Target, a DUF2059 domain-containing protein from Anaeromyxobacter: MKHLLAVLVPALLLASAPRARAADPAQPTPVAVELARYVLPEENWNRTLTGISQQTVQYLSQMAQQQGGSTQPELFEKLMKQIMSIYSYQEIVDLQASVLAKHYTEAELRELLAFYKTPIGQKTIRVMPDVAQDVNGQMMAVMQQRLPAVLEKLKPEFEKAAAEHQASGGATAAPASEKPARKK

Starting binder, a 63-residue minibinder: SNYVEAVIRFQESAAPLVSAIIDVIEDGKNGDDEEKEKALKELEEAIEDFAKSFLSLAFVSSQ

In silico complex, binder last:
């Protein structure tokens, strides 16, 4: 417990202090900071952190159970809370603003900000996550529809490879082979 | 592309973290001092890798 906290504190300092901060000229300008807030609204950041954290606790708990460990979900919850506290929203905004300033001139940042303040710019921020989710969902549906045919074409190739492996004697002769075995 | 890579790195970091946590708990009960120190060192490395991958995934997912 105490050693775990000691490990988290050094990691927090490394992660929360961009080296020498890219502060000059990486000090965020007002335009770059405002643009970064439009690109990443605080509500979106907090919702993403909370959502992924909850799923992560469940995932780690399942892995611990599968590994036969005695698990305490509260430990994973405390771990995720510490990790989520490494950066504040303002620090993420300032970091993004400093990176934007490396890739765009001040004039270009003003143009982007002006775009995001228009009705279509606002709509873009609001709907792009839904667009991405819809595209991904449709890709997964088509994959599920087409995958059986792909697997049917691959089945004889896997059967041939398995037969050739058996004929080489590799499967019967090498239970302790030091060479990494290729699996089908 | 950045999202897929972040997911893969996150998934790759989770199992070593869980294994390292379990080792610390078990070696804290049954290990000698050398085994305990080794388990804690491995946990430090696993936490660092996991924290980096989680925060990267969170950042990419929030864009």
């Amino acid at each position: 417990m105490k050693h775990l906290l000691a490990v988290l504190v050094p990691a927090l300092l490394l992660a929360s202090a961009p080296r020498a901060r890219a502060a000059d000229p990486a000090q965020p300008t007002p335009v770059a900071v405002e643009l970064a807030r439009y690109v990443l609204p605080e509500e979106n950041w907090n919702r993403t952190l909370t959502g992924i954290s909850q799923q992560t606790v469940q995932y780690l708990s399942q892995m611990a159970q599968q590994q036969g460990g005695s698990t305490q979900p509260e430990l994973f919850e405390k771990l995720m809370k510490q990790i989520m506290s490494i950066y504040s929203y303002q620090e993420i905004v300032d970091l993004q603003a400093s990176v934007l300033a490396k890739h765009y001139t001040e004039a270009e940042l003003r143009e982007l900000l002006a775009f995001y303040k228009t009705p279509i710019g606002q709509k873009t921020i609001r709907v792009m996550p839904d667009v991405a989710q819809d595209v991904n969902g449709q890709m997964m549906a088509v994959m599920q529809q087409r995958l059986p045919a792909v697997l049917e074409k691959l089945k004889p190739e896997f059967e041939k490879a398995a037969a050739e492996h058996q004929a080489s004697g590799g499967a019967t002769a090498a239970p302790a082979s030091e060479k990494p075995a290729r699996k089908k | 592309s950045n999202y897929v890579e972040a997911v893969i790195r996150f998934q790759e970091s989770a199992a070593p973290l869980v294994s390292a946590i379990i080792d610390v708990i078990e070696d804290g009960k049954n290990g000698d001092d050398e085994e305990k120190e080794k388990a804690l060192k491995e946990l430090e490395e696993a936490i660092e890798d996991f924290a980096k991958s989680f925060l990267s995934l969170a950042f990419v997912s929030s864009q």

The site was a largely nonpolar, helical surface of the target. The binder's first helix lay along target T56, Y59, L60 and M63, while its second covered target W45, I52, M80, I83 and their neighbors. All structures and binding effects here were computed, so they are plausible estimates and not measurements. Each mutant was built on and compared with the reference, the best design up to that point.

## Mutant 1

For the variant with A to G at position 15, predicted affinity held steady. In the first helix, binder A15 had rested against target M63, whereas glycine only grazed M63 and Q67. The lost methyl group apparently contributed little. The reference was kept.

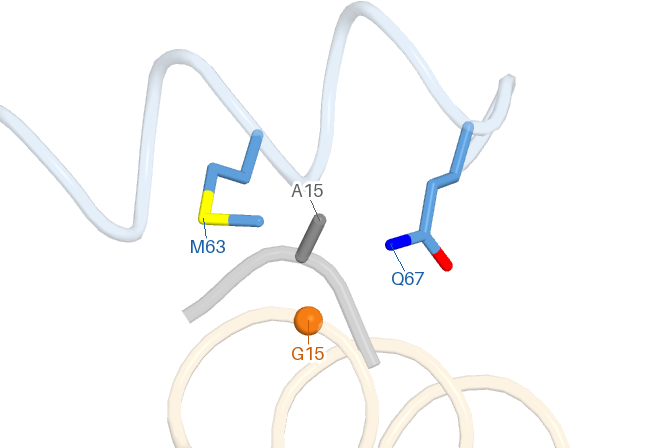
A to G at position 15 near target M63 and Q67, with the old side chain gray, the new one orange and target residues blue. Dashes in these pictures mark polar contacts in a single prediction; the discussion ignores those that don't recur across predictions.

## Mutant 2

With L to I at position 40 and F to Y at position 50 applied, predicted binding was reduced, and both were dropped. Neither residue at 40 held a target contact. Binder F50, in the second helix, had sat among target T56, L60, M80 and I83; tyrosine lost L60 and I83 as the binder moved. Its hydroxyl may have suited this greasy pocket poorly, though it was not tested alone.

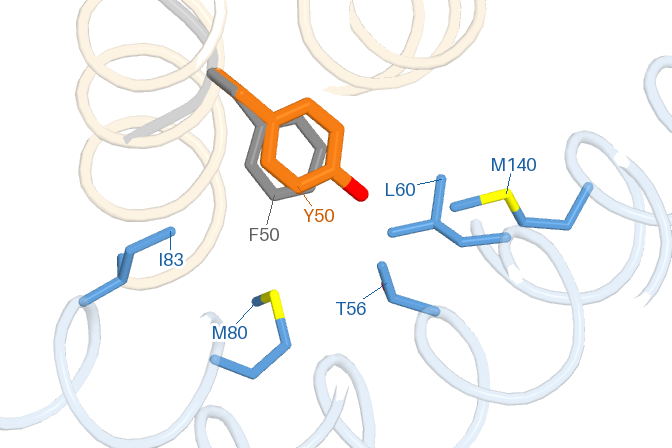
F to Y at position 50 with target T56, L60, M80, I83 and M140, the old binder laid onto the new pose.

## Mutant 3

It would seem that V to Y at position 18 and E to W at position 44 left predicted affinity far lower. Binder Y18 kept valine's contacts with target L60, M63, A64 and Q67, while W44 lost glutamate's hydrogen bond to target H3. The binder shifted, and its F10, A14 and I22 each lost contact with a neighbor, perhaps because the larger ring crowded the first helix. Neither change was kept.

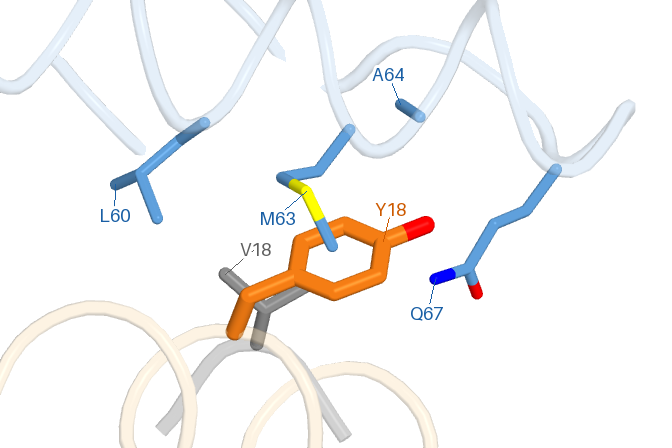
V to Y at position 18 among target L60, M63, A64 and Q67.

## Mutant 4

For the variant with E to L at position 44 and L to I at position 57, predicted affinity declined. Leucine at 44 could not hydrogen-bond to target H3, and binder residue 57 traded target I52 for N136 in an altered pose. Binder Y3 gained contacts with target A132 and V135, evidently without compensating. The two changes could not be separated, and both were discarded.

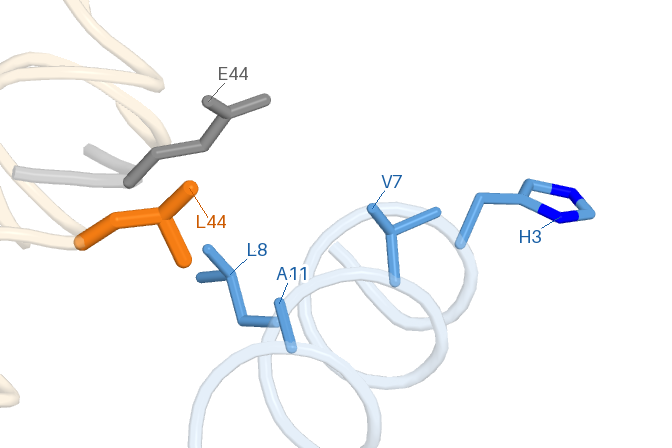
E to L at position 44 with target H3, V7, L8 and A11.

## Mutant 5

With A to V at position 58 applied, predicted binding was enhanced. Binder A58, late in the second helix, had reached only target W45. Valine also met T48, L49 and I52, probably filling nonpolar space that alanine left open. The binder resettled, bringing its Y3, V7 and F10 against target A132, M139 and M140, respectively. This mutant became the reference.

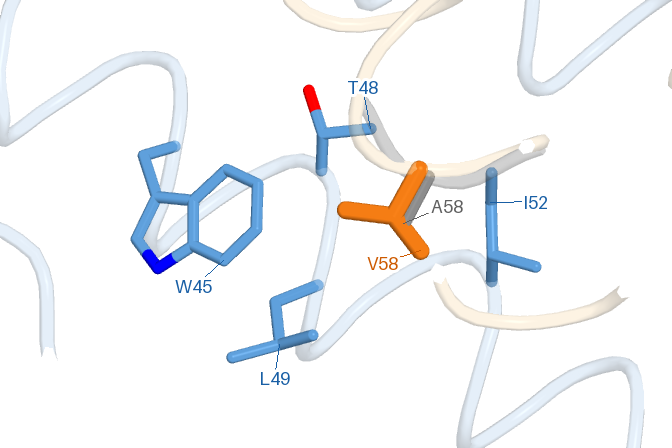
A to V at position 58 with target W45, T48, L49 and I52, the old binder laid onto the new pose.

## Mutant 6

E to D at position 35 and E to Y at position 44 seemed to leave predicted affinity where it was. Neither binder position engaged the target consistently, before or after. The bond from binder E44 to target H3 was already absent in this reference, so there was presumably little to lose. The reference stayed.

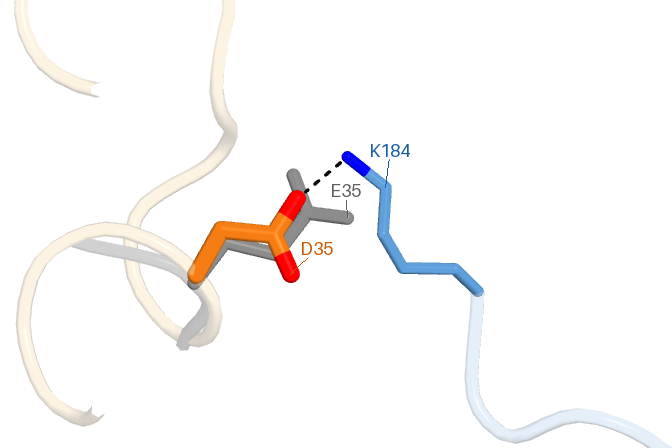
E to D at position 35 with target K184, the old binder laid onto the new pose.

## Mutant 7

For the variant with F to S at position 10, predicted affinity declined. Binder F10 had leaned on target T56 and M140, and the small, polar serine held neither. Binder L17 picked up target L79, but that apparently could not replace the ring's buried surface. F10 was retained.

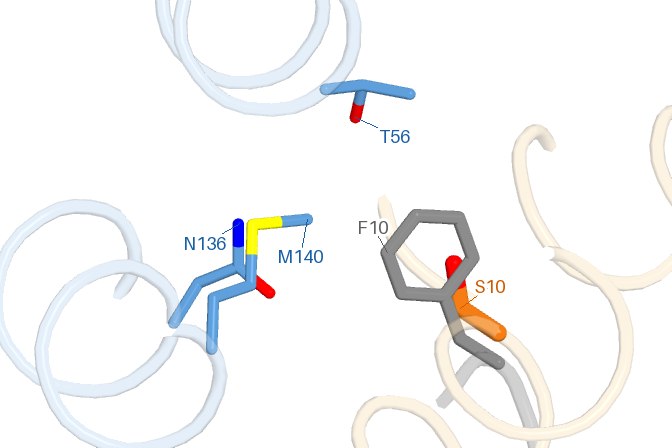
F to S at position 10 with target T56, N136 and M140.

## Mutant 8

With L to E at position 40 and L to F at position 55 applied, predicted binding was enhanced. Binder residue 40 remained clear of the interface. Binder L55 had touched target I83, I86 and Y87, and phenylalanine added W45, L49 and M84, suggesting that a broad ring fitted this hydrophobic hollow better. The binder moved again, exchanging its contacts with target A132, M139 and M140 for one between its F10 and target Y59. Both changes entered the reference.

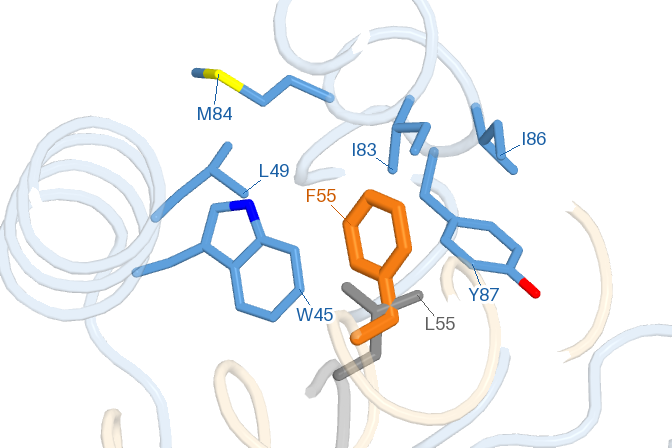
L to F at position 55 among target W45, L49, I83, M84, I86 and Y87.

## Mutant 9

It would seem that F to L at position 54 and F to D at position 55 left predicted affinity far lower. The mutant could not be placed reliably on the target. Binder F54 had filled the space among target L49, I52, S53, M80, I83 and M84, directly beside F55. Shrinking one ring and replacing the other with a charge likely undermined this hydrophobic core. Both changes were rejected.

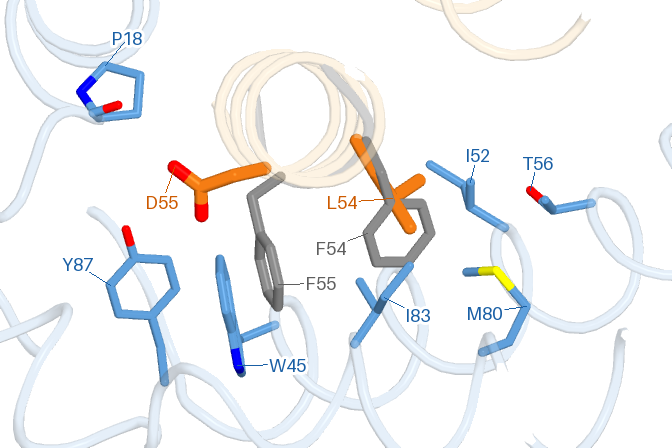
F to L at position 54 and F to D at position 55, laid onto the earlier pose, with target P18, W45, I52, T56, M80, I83 and Y87.

## Mutant 10

For the variant with E to K at position 45, predicted affinity held steady. Neither side chain settled against the target, which probably explains why reversing the charge mattered little. Binder I47 lost target L79 at no evident cost. The reference was unchanged.

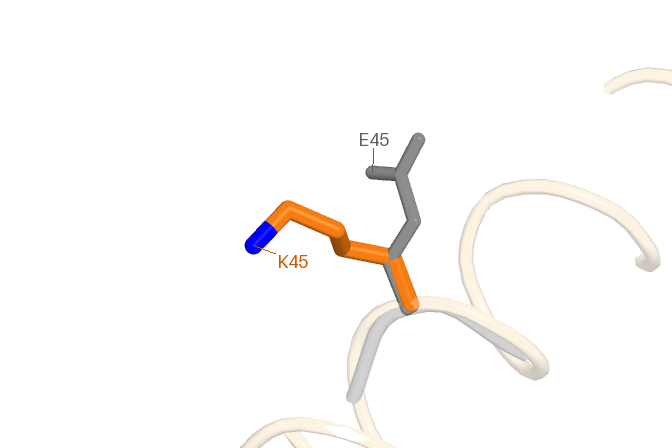
E to K at position 45, with no target residue close enough to draw.

## Mutant 11

With F to L at position 59 applied, predicted binding was maintained. Binder F59, near the end of the second helix, had nestled against target L14, L40, W45 and I92. Leucine merely brushed L13, L40, W45 and I92, so tight packing here seemed dispensable. The change was not adopted.

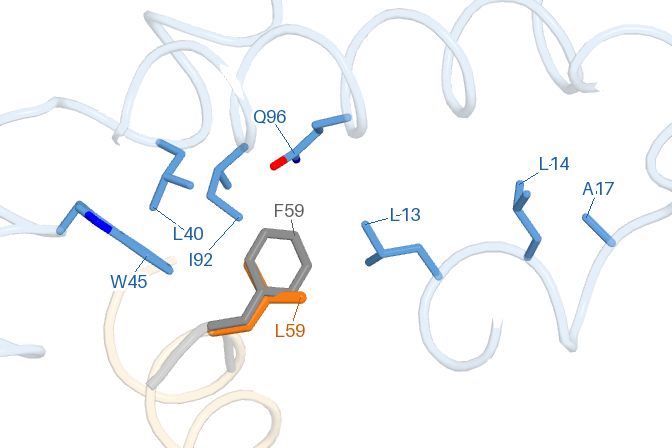
F to L at position 59 with target L13, L14, A17, L40, W45, I92 and Q96.

## Mutant 12

D to I at position 23 and V to L at position 60 appeared to leave predicted affinity where it was. Binder D23 and V60 had only skimmed target K184 and L14, respectively, and their replacements made no lasting contact. Binder F10 and V58 lost target Y59 and T48 without a clear penalty. The reference stood.

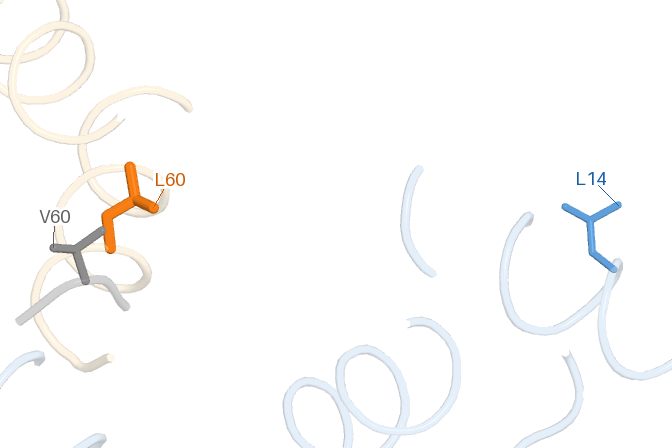
V to L at position 60 near target L14.

## Mutant 13

For the variant with V to D at position 18 and A to H at position 51, predicted affinity fell steeply, and no dependable binding arrangement emerged. Binder V18 had been enclosed by target L60, M63, A64, Q67 and F76, and binder A51 had faced target I83. A buried carboxylate or a bulky histidine against that surface could each have been responsible. Neither was kept.

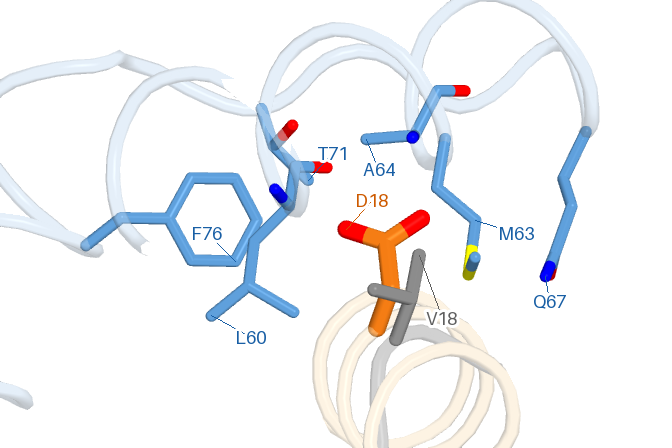
V to D at position 18, laid onto the earlier pose, with target L60, M63, A64, Q67, T71 and F76.

## Mutant 14

With F to Q at position 54 and Q to W at position 63 applied, predicted binding was greatly reduced. Binder Q54 hydrogen-bonded to target T56 but kept only M80 from the ring's old partners. At the binder's tail, residue 63 left target L14 for P10, V39 and M128, and the whole binder shifted. The new contacts probably could not repay the lost hydrophobic packing. Both changes were dropped.

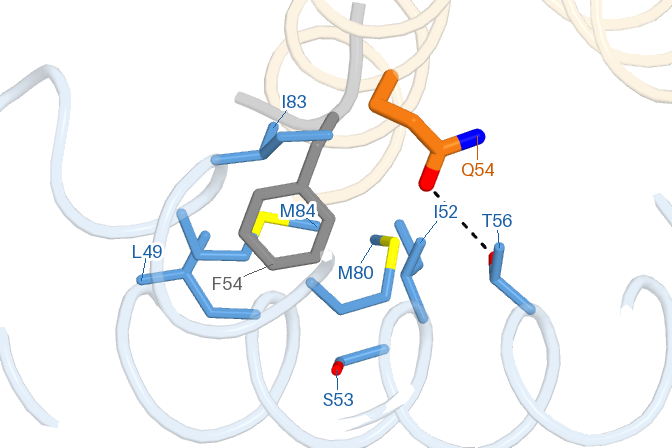
F to Q at position 54 with target L49, I52, S53, T56, M80, I83 and M84.

## Mutant 15

It would seem that A to L at position 51 and S to R at position 62 left predicted affinity far lower. Binder L51 kept target I83 and added L12 and A15. Binder R62 gave up serine's contacts with target W45 and T48, instead meeting target L40 and hydrogen-bonding to Q96. The binder was displaced and its F54 lost target M84, so either larger side chain may have pried at the core. The reference was kept.

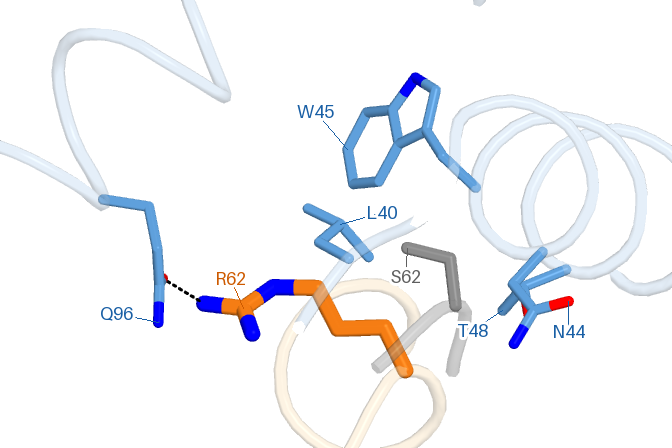
S to R at position 62 with target L40, N44, W45, T48 and Q96.

## Mutant 16

For the variant with E to D at position 48 and L to V at position 57, predicted affinity held steady. Binder D48 formed a salt bridge with target R19 where glutamate had made no regular contact, while V57 loosened leucine's hold on target I52. The effects may have been small or may have cancelled. Neither change was carried forward.

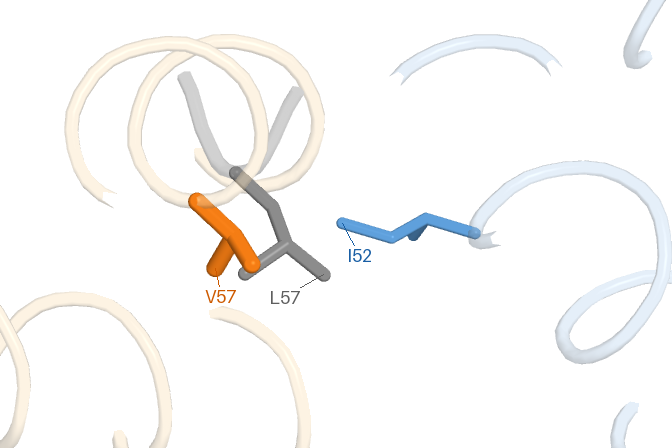
L to V at position 57 beside target I52.

## Mutant 17

With Q to K at position 11 and F to Y at position 59 applied, predicted binding was enhanced. Binder residue 11 just skirted target Y59 in both forms. The binder's new Y59 lost target L14, kept L40, W45 and I92, and hydrogen-bonded to Q96. A hydroxyl finding a polar partner while the ring stayed packed was a plausible explanation, although the lysine's share was unknown. This mutant became the reference.

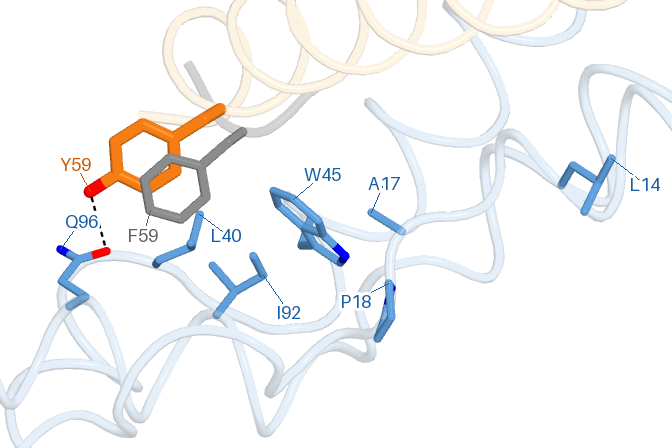
F to Y at position 59 with target L14, A17, P18, L40, W45, I92 and Q96.

## Mutant 18

A to P at position 15 and E to L at position 40 seemed to leave predicted affinity where it was. Proline often disturbs helices, yet binder P15 preserved alanine's contact with target M63 and its backbone hydrogen bond to Q67. Binder residue 40 stayed out of the interface, and the harmless return of leucine suggested that F55 had driven the gain in mutant 8. The reference remained.

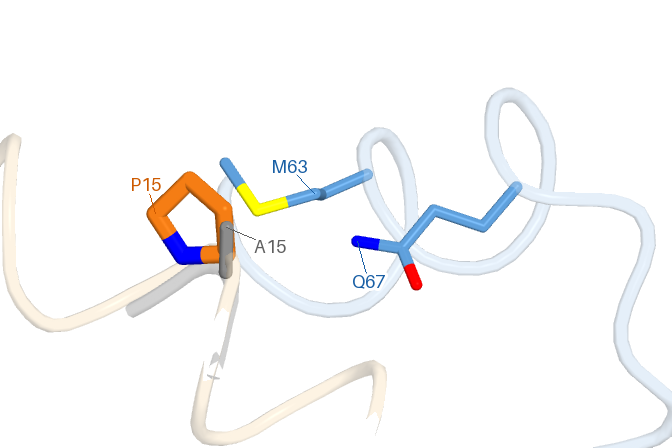
A to P at position 15 with target M63 and Q67.

## The final design

The best design was mutant 17: SNYVEAVIRFKESAAPLVSAIIDVIEDGKNGDDEEKEKAEKELEEAIEDFAKSFFSLVYVSSQ

It carried Q to K at position 11, L to E at position 40, L to F at position 55, A to V at position 58 and F to Y at position 59. Its predicted binding was far better than that of the start, and its interface was modelled with confidence.

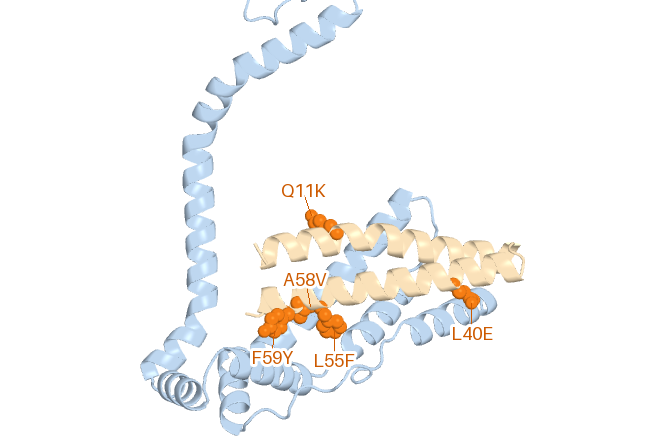
The final complex, with the target pale blue, the binder pale orange and the side chains that differ from the start as orange spheres.

## What the target wants

The predictions favored a continuous hydrophobic face on the binder's second helix: phenylalanines at 50, 54 and 55 against the target surface running from W45 and L49 to M80, I83 and Y87, with valine at 58 filling in beside I52. At binder position 59, the best design had a tyrosine able to reach target Q96. On the first helix, the predictions favored a large nonpolar residue at 10, near target T56, and a compact one at 18, near target L60 and M63. Binder positions 15, 35, 40 and 45 were comparatively tolerant.

The predictions argued against polar or charged replacements at binder positions 10, 18, 50, 54 and 55, and against extra bulk at 18, 51 and 62, although all but position 10 were judged from paired changes. Mutants that gained a hydrogen bond while losing core packing were predicted to bind much less well.